Side-chain replacements in an antibody Fv modelled against a STAS domain

The target is a STAS domain-containing protein from an unclassified member of the Acidobacteriota. Its site is a largely helical surface where hydrophobic side chains lie beside lysines and polar groups.

Target sequence: MKVKTRDSGHIRILDLQGKLVLGEPVAALEETVKRLIADGHTRLIVNLKDVDYVDSAGIGELVATKKRALEKKGDVKLLMPSQTVYKVLSMLSLHLVYEIFQDEAKAVRAFPA

Starting Fv: VH: EVQLQESGPSLVKPSQTLSLTCSVTGDSIDSGFWSWIRKFPGNKLEYMGYIFGDWYRVYHPSLKSRISITRDTSKNQYYLQLNSVTTEDTATYYCARIPGDYWGQGTSVTVSS VL: DIVLTQSPATLSVTPGDSVSLSCRASQSVSDHLHWYQQKSHESPRLLIKYVSQRNSGIPSRFSGSGSGTDFTLSINSVETEDFGMYFCQQDYTKVLTFGGGTKLEIK

Predicted complex (target, then binder):
Amino acid sequence: MKVKTRDSGHIRILDLQGKLVLGEPVAALEETVKRLIADGHTRLIVNLKDVDYVDSAGIGELVATKKRALEKKGDVKLLMPSQTVYKVLSMLSLHLVYEIFQDEAKAVRAFPA
Amino acid sequence: EVQLQESGPSLVKPSQTLSLTCSVTGDSIDSGFWSWIRKFPGNKLEYMGYIFGDWYRVYHPSLKSRISITRDTSKNQYYLQLNSVTTEDTATYYCARIPGDYWGQGTSVTVSS
Amino acid sequence: DIVLTQSPATLSVTPGDSVSLSCRASQSVSDHLHWYQQKSHESPRLLIKYVSQRNSGIPSRFSGSGSGTDFTLSINSVETEDFGMYFCQQDYTKVLTFGGGTKLEIK
């Protein structure tokens, strides 16, 4: 899985591509998030547009990412999950934890000023 | 089998704080979503709020200034505190797991002078 | 808040009748619409989840349909044990809401 970061003001957007699963994919996301937070970037958007599968370890890392950002008074929003990925999230009621957007500009604007 | 049981006072005076306990067996409150719901006279149901882990809480906007939901994982219990009650808070109070597959039996609370 | 409007408020029927209960959302809730039954002196019981999926142990005479903003709970051949209140509920947004309920009563 590839992780690319983009800036939108004080917001950092993580573009994920591939499968978010146990092993290197989860480790890559964890490392990227920890680095961004250590650098003071606590308002994150995880872009799921190009993620075609998520396992339980991937779900666990998304939850950990949200917790890490909140602990630093930030937040994490999700962008463009597939219907398959959304169904996994909603079956675990995690759509109640995350704000989930289909439009990047709306996701960016949903952070407080 | 998951079981929930509410306990607390059946009568509370106006301006006081309503405090209720939900005792949970058959599952750990350290995972999943745990909620409080009330039913008013006239059969109207209201979600009051819920917790997820030790770090995430959502409260109904109309209650946000006076509600608190807390937990004690060592006792496997979670709690409702509703401050500054009025007669309009007279209801049957339920604890329930989200997505609503397990409910307590409910406890009737009257707010009266 | 998403408002769920249930109709009719009361249905009076004879056992054996088939009925439909309506739930209309003020905005789309996608498929995040669930149905509960509450009999006198009991807690709510989950009947149907995600519009049309019967919860474990729910009789096949209960079925759900609809999408977006318009949803229906159907009961084929009402039995005497079915009388009580029926609520729809959405969990599409973080502020979960119930409908006002439909009372199913004996005619």

The site comprises V63, K66, K67, L70, Y86, S90 to L92 and L94 to V97 in helices, with S93, Y98 and E99 in loops. Antibody residues carry the prefix VH or VL and are numbered sequentially along each chain; unprefixed residues are the target's. All structures are models, and binding effects are predicted from them rather than measured. Each round modifies the baseline, the best design so far.

Round 1 introduces VH Y50H and VL K94R, and the variant is predicted to bind more weakly. VH H50 hydrogen-bonds to the L96 backbone but gives up the tyrosine's packing there. VL R94 extends the lysine's contact with L96 to V97, Y98 and a salt bridge with E99, yet remains near the like-charged K66. Lost packing, including that of VL L96 on target L96, may outweigh the polar gains.

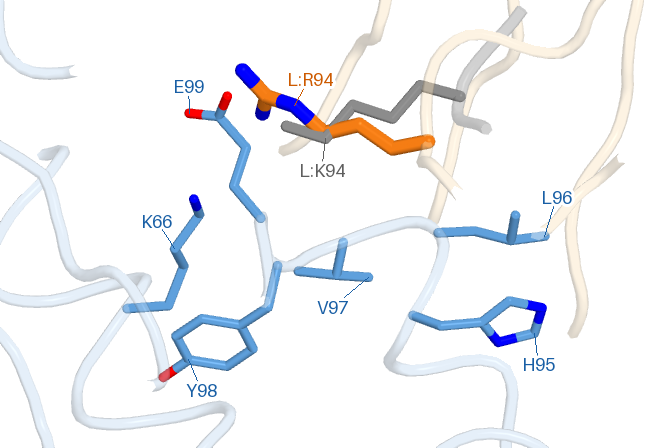
VL K94R beside K66 and H95 to E99, with the old side chain gray, the new one orange and target residues blue. Here and below, any dashes link polar atoms that lie close in one sampled model; some don't hold up in repeat predictions, and the text doesn't count them.

Round 2 tests VH F52V/Y56S, and predicted binding is weaker. In CDR-H2, VH F52 rests against V63, L94 and V97, while VH Y56 touches V97 and hydrogen-bonds to the L96 and V97 backbone. Both smaller residues only graze V97, probably leaving this hydrophobic patch poorly covered.

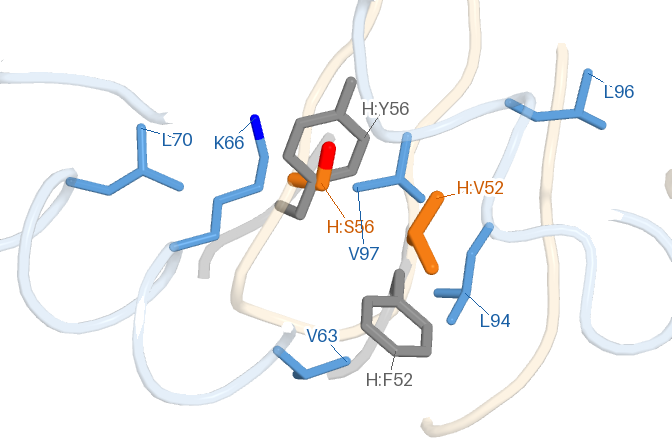
VH F52V/Y56S with V63, L94, L96 and V97.

With VL T93R/K94L in round 3, the Fv is predicted to bind far more weakly. In CDR-L3, the arginine finds no stable partner where threonine brushed L96, and leucine retains little of the lysine's packing on that residue. Removing the charge near K66 evidently does not compensate.

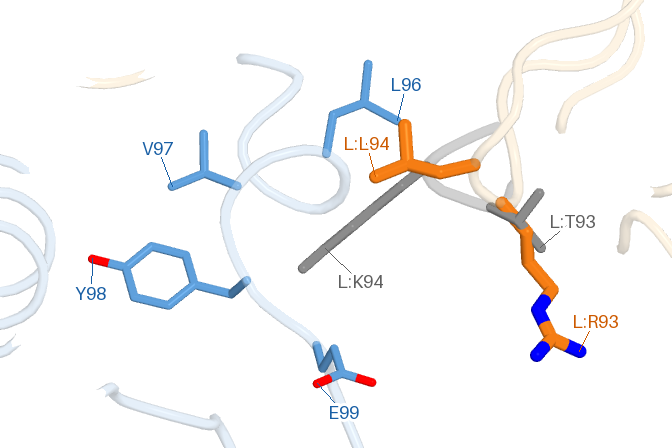
VL T93R/K94L near L96 to E99.

Round 4 brings VH F52Y/W55F, which is predicted to bind more tightly. VH Y52 keeps the phenylalanine's contacts with V63, L94 and V97. VH F55 stays on V63, K67 and L70 but relinquishes the tryptophan's contacts with K66 and V97. VH F33 gains L96, while VH Y56 loses its bond to that residue's backbone. The smaller ring may let the loop settle better, although neither replacement is tested alone. This variant becomes the baseline.

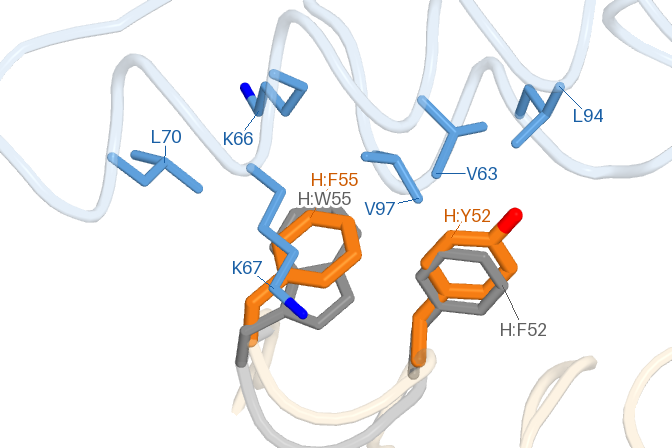
VH F52Y/W55F against V63, K66, K67, L70, L94 and V97.

In round 5, VH F55E/Y56W is predicted to bind much more weakly. The baseline rings together cover V63, K66, K67, L70 and V97; the variant cannot be placed reliably. Despite the nearby lysines, glutamate may be a poor partner for a surface that includes valine and leucine, and tryptophan may crowd the loop.

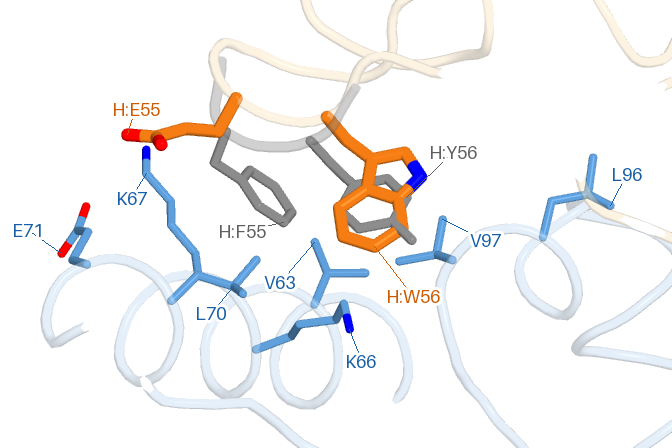
VH F55E/Y56W near V63, K66, K67, L70 and V97.

Round 6 pairs VH F33Y with VL D91Y and yields weaker predicted binding. In CDR-H1, VH Y33 adds hydrogen bonds to the L92 and S93 backbone but loses the phenylalanine's packing on L94 and L96. VL Y91 preserves the aspartate's main-chain bond to H95 and also leans against it. VH Y50, however, comes away from L96, so the new polar contacts may cost hydrophobic fit.

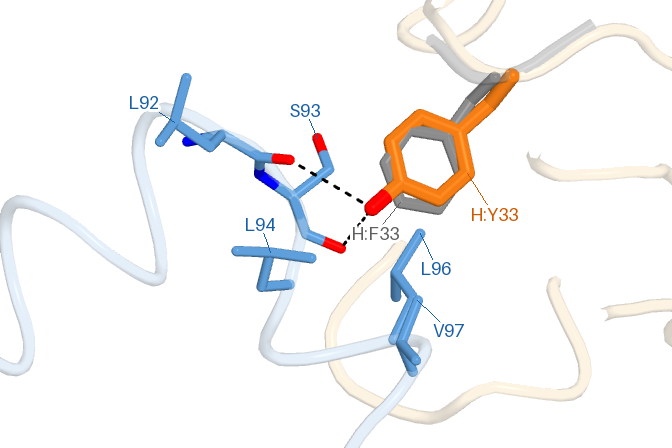
VH F33Y beside L92, S93, L94, L96 and V97.

The replacements in round 7 are VL Y50N/L96Y, and the Fv is predicted to bind far more weakly. In the baseline, VL Y50 in CDR-L2 hydrogen-bonds to the S90 backbone and VL L96 meets target L96. The variant has no dependable binding geometry, so any clash from the larger ring remains conjecture.

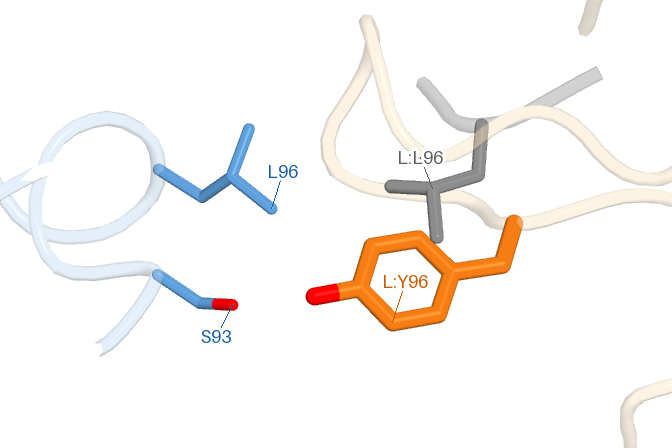
VL L96Y near target S93 and L96.

Round 8 tries VL Y50P/L96V, for which predicted binding is weaker. Neither new residue holds a lasting contact. Proline cannot supply the hydrogen bond to S90, and valine is probably too short to reach target L96.

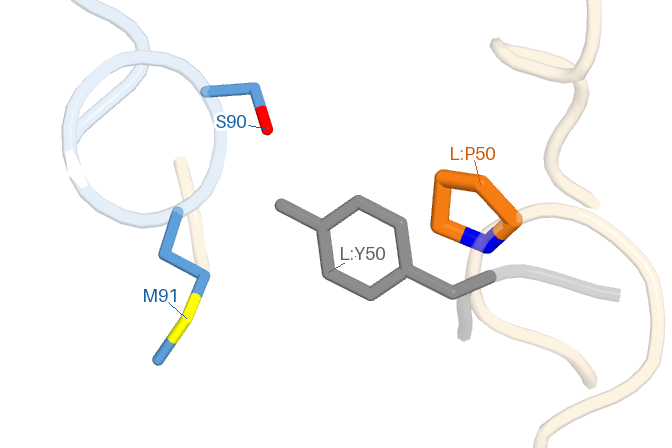
VL Y50P near S90 and M91.

VH F33W/P99V, in round 9, is predicted to bind much more weakly. The tryptophan bonds to the L92 backbone and keeps S93, L96 and V97, but loses L94. In CDR-H3, valine skims S93 just as proline does. VH Y50 loses its bond to L96 and VH Y52 its contact with V97, suggesting that the bulky indole disturbs its neighbours, though removing proline could also alter the loop.

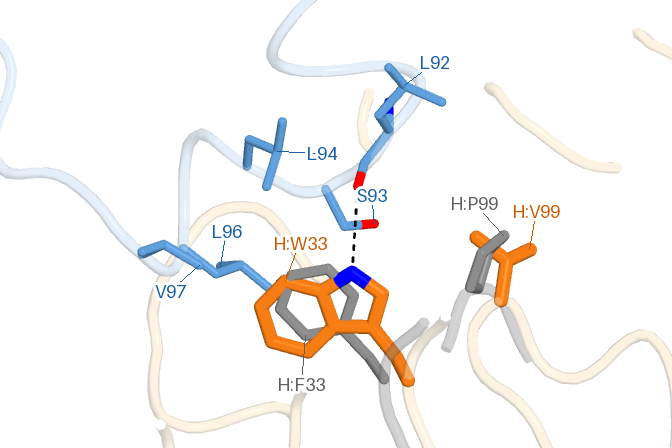
VH F33W/P99V with L92, S93, L94, L96 and V97.

Round 10 combines VH Y50F/F55L, and predicted binding is far weaker. Without the hydroxyl, VH F50 loses the bond to the L96 backbone and most of its packing there. VH L55 keeps K67 and L70 but trades V63 for K66. These modest substitutions thus loosen the hold on both L96 and V63, and either loss could matter.

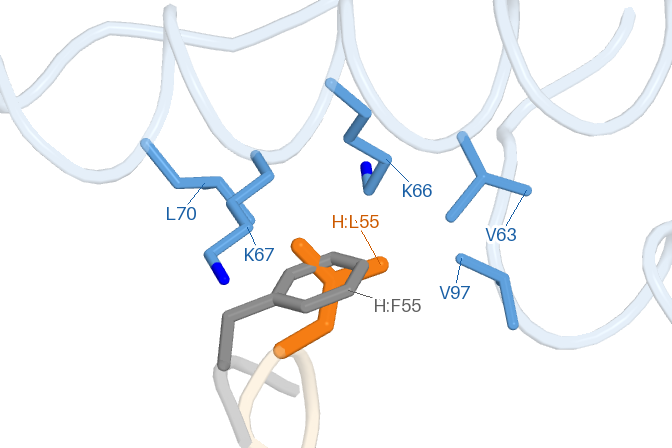
VH F55L beside V63, K66, K67, L70 and V97.

In round 11, VH Y56P with VL Y50R is predicted to bind about as tightly as the baseline. Proline keeps only L70 of the tyrosine's contacts with K66, L70 and V97, and arginine brushes S90 and M91 without the former hydrogen bond. The salt bridge from VH D54 to K67 also disappears. VH F55 picks up V97, but the contacts do not fully explain the tolerance. The baseline is retained.

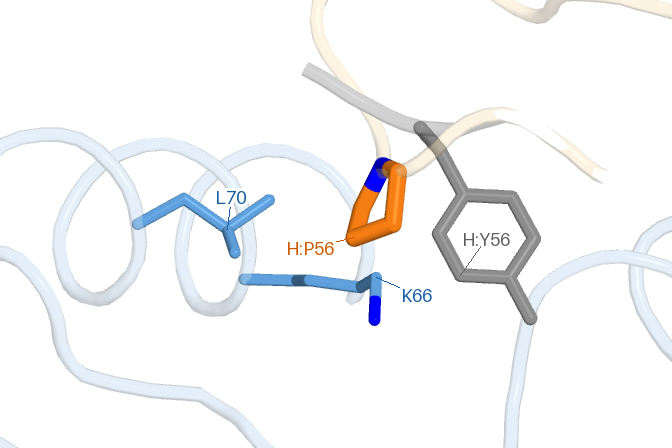
VH Y56P near K66 and L70, with the old binder laid onto the new pose.

Round 12 makes VL H32V/Y92I, and the variant is predicted to bind far more weakly. VL H32 in CDR-L1 lies against H95, which valine scarcely reaches. VL Y92 lightly touches Y86 and H95, whereas isoleucine keeps only a faint contact with H95. Branched aliphatic groups may suit this aromatic, polar edge less well than rings do.

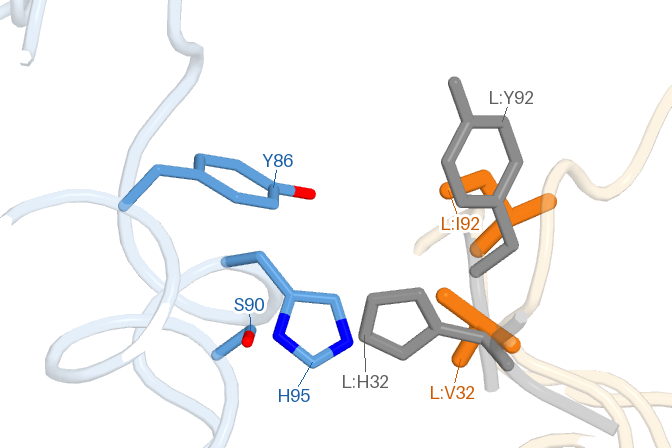
VL H32V/Y92I with Y86, S90 and H95.

For VH F33Y with VL K94Y in round 13, predicted binding is much weaker. The replacements alter the ring covering S93, L94, L96 and V97 and remove a lysine that lies along L96 and bonds to the V97 backbone. No reliable complex emerges. VH Y33 still allows one in round 6, which casts suspicion on VL Y94 or the combination.

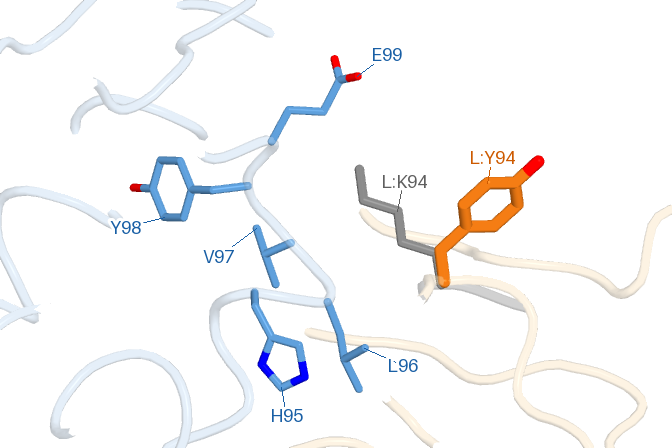
VL K94Y near H95 to E99, with the variant laid onto the earlier design's pose.

Round 14 joins VH Y50V and VL H32T, and the Fv is predicted to bind far more weakly. Short branched residues replace the tyrosine that holds L96 and the histidine that meets H95. They plausibly reach neither partner, but the modelled placement is too uncertain to tell.

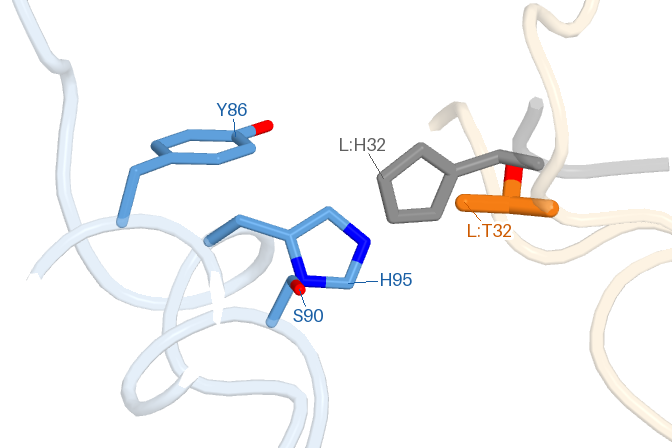
VL H32T near Y86, S90 and H95.

In round 15, VH F33L/V58F is predicted to bind more tightly. Leucine keeps the phenylalanine's contacts with S93, L96 and V97 but not L94. VH F58 has no persistent target contact where valine grazed L96, and VL K94 loses its bond to V97. The contacts do not explain the gain; leucine may fit with less strain, or the new ring may support CDR-H2. Both replacements are carried forward.

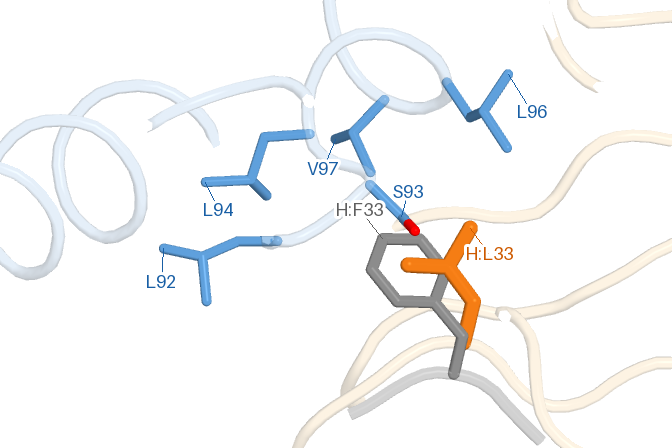
VH F33L beside L92, S93, L94, L96 and V97.

The best design overall is VH F33L/F52Y/W55F/V58F with VL unchanged. It has a confidently modelled interface and is predicted to bind much more tightly than the starting Fv.

Final Fv: VH: EVQLQESGPSLVKPSQTLSLTCSVTGDSIDSGLWSWIRKFPGNKLEYMGYIYGDFYRFYHPSLKSRISITRDTSKNQYYLQLNSVTTEDTATYYCARIPGDYWGQGTSVTVSS VL: DIVLTQSPATLSVTPGDSVSLSCRASQSVSDHLHWYQQKSHESPRLLIKYVSQRNSGIPSRFSGSGSGTDFTLSINSVETEDFGMYFCQQDYTKVLTFGGGTKLEIK

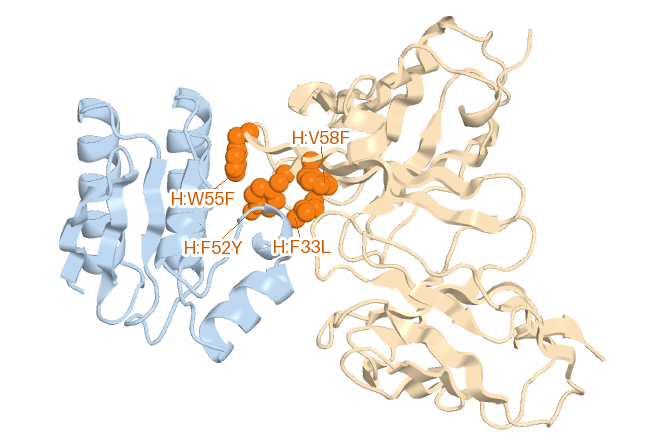
The final complex, with the target pale blue, the binder pale orange and side chains that differ from the start as orange spheres.

Because replacements come in pairs, preferences at single positions are inferences. The predictions favor enclosing target L96 and V97 with a moderately sized nonpolar residue at VH 33, leucine at VL 96 and lysine at VL 94, together with a tyrosine at VH 50 that both packs and bonds to the backbone. The patch formed by V63, L70, L94 and the lysine stems suits tyrosine at VH 52 and phenylalanine at VH 55, with VH D54 pairing with K67. At the edge, Y86 and H95 are served by histidine at VL 32 and the main chain of VL 91.

VH 56 and VL 50 appear more flexible, tolerating proline and arginine together. The predictions argue against shortening the residues at VH 50, VH 52 or VL 32, enlarging VH 33, placing an acid at VH 55, or gaining hydrogen bonds and salt bridges at the expense of packing around target L96.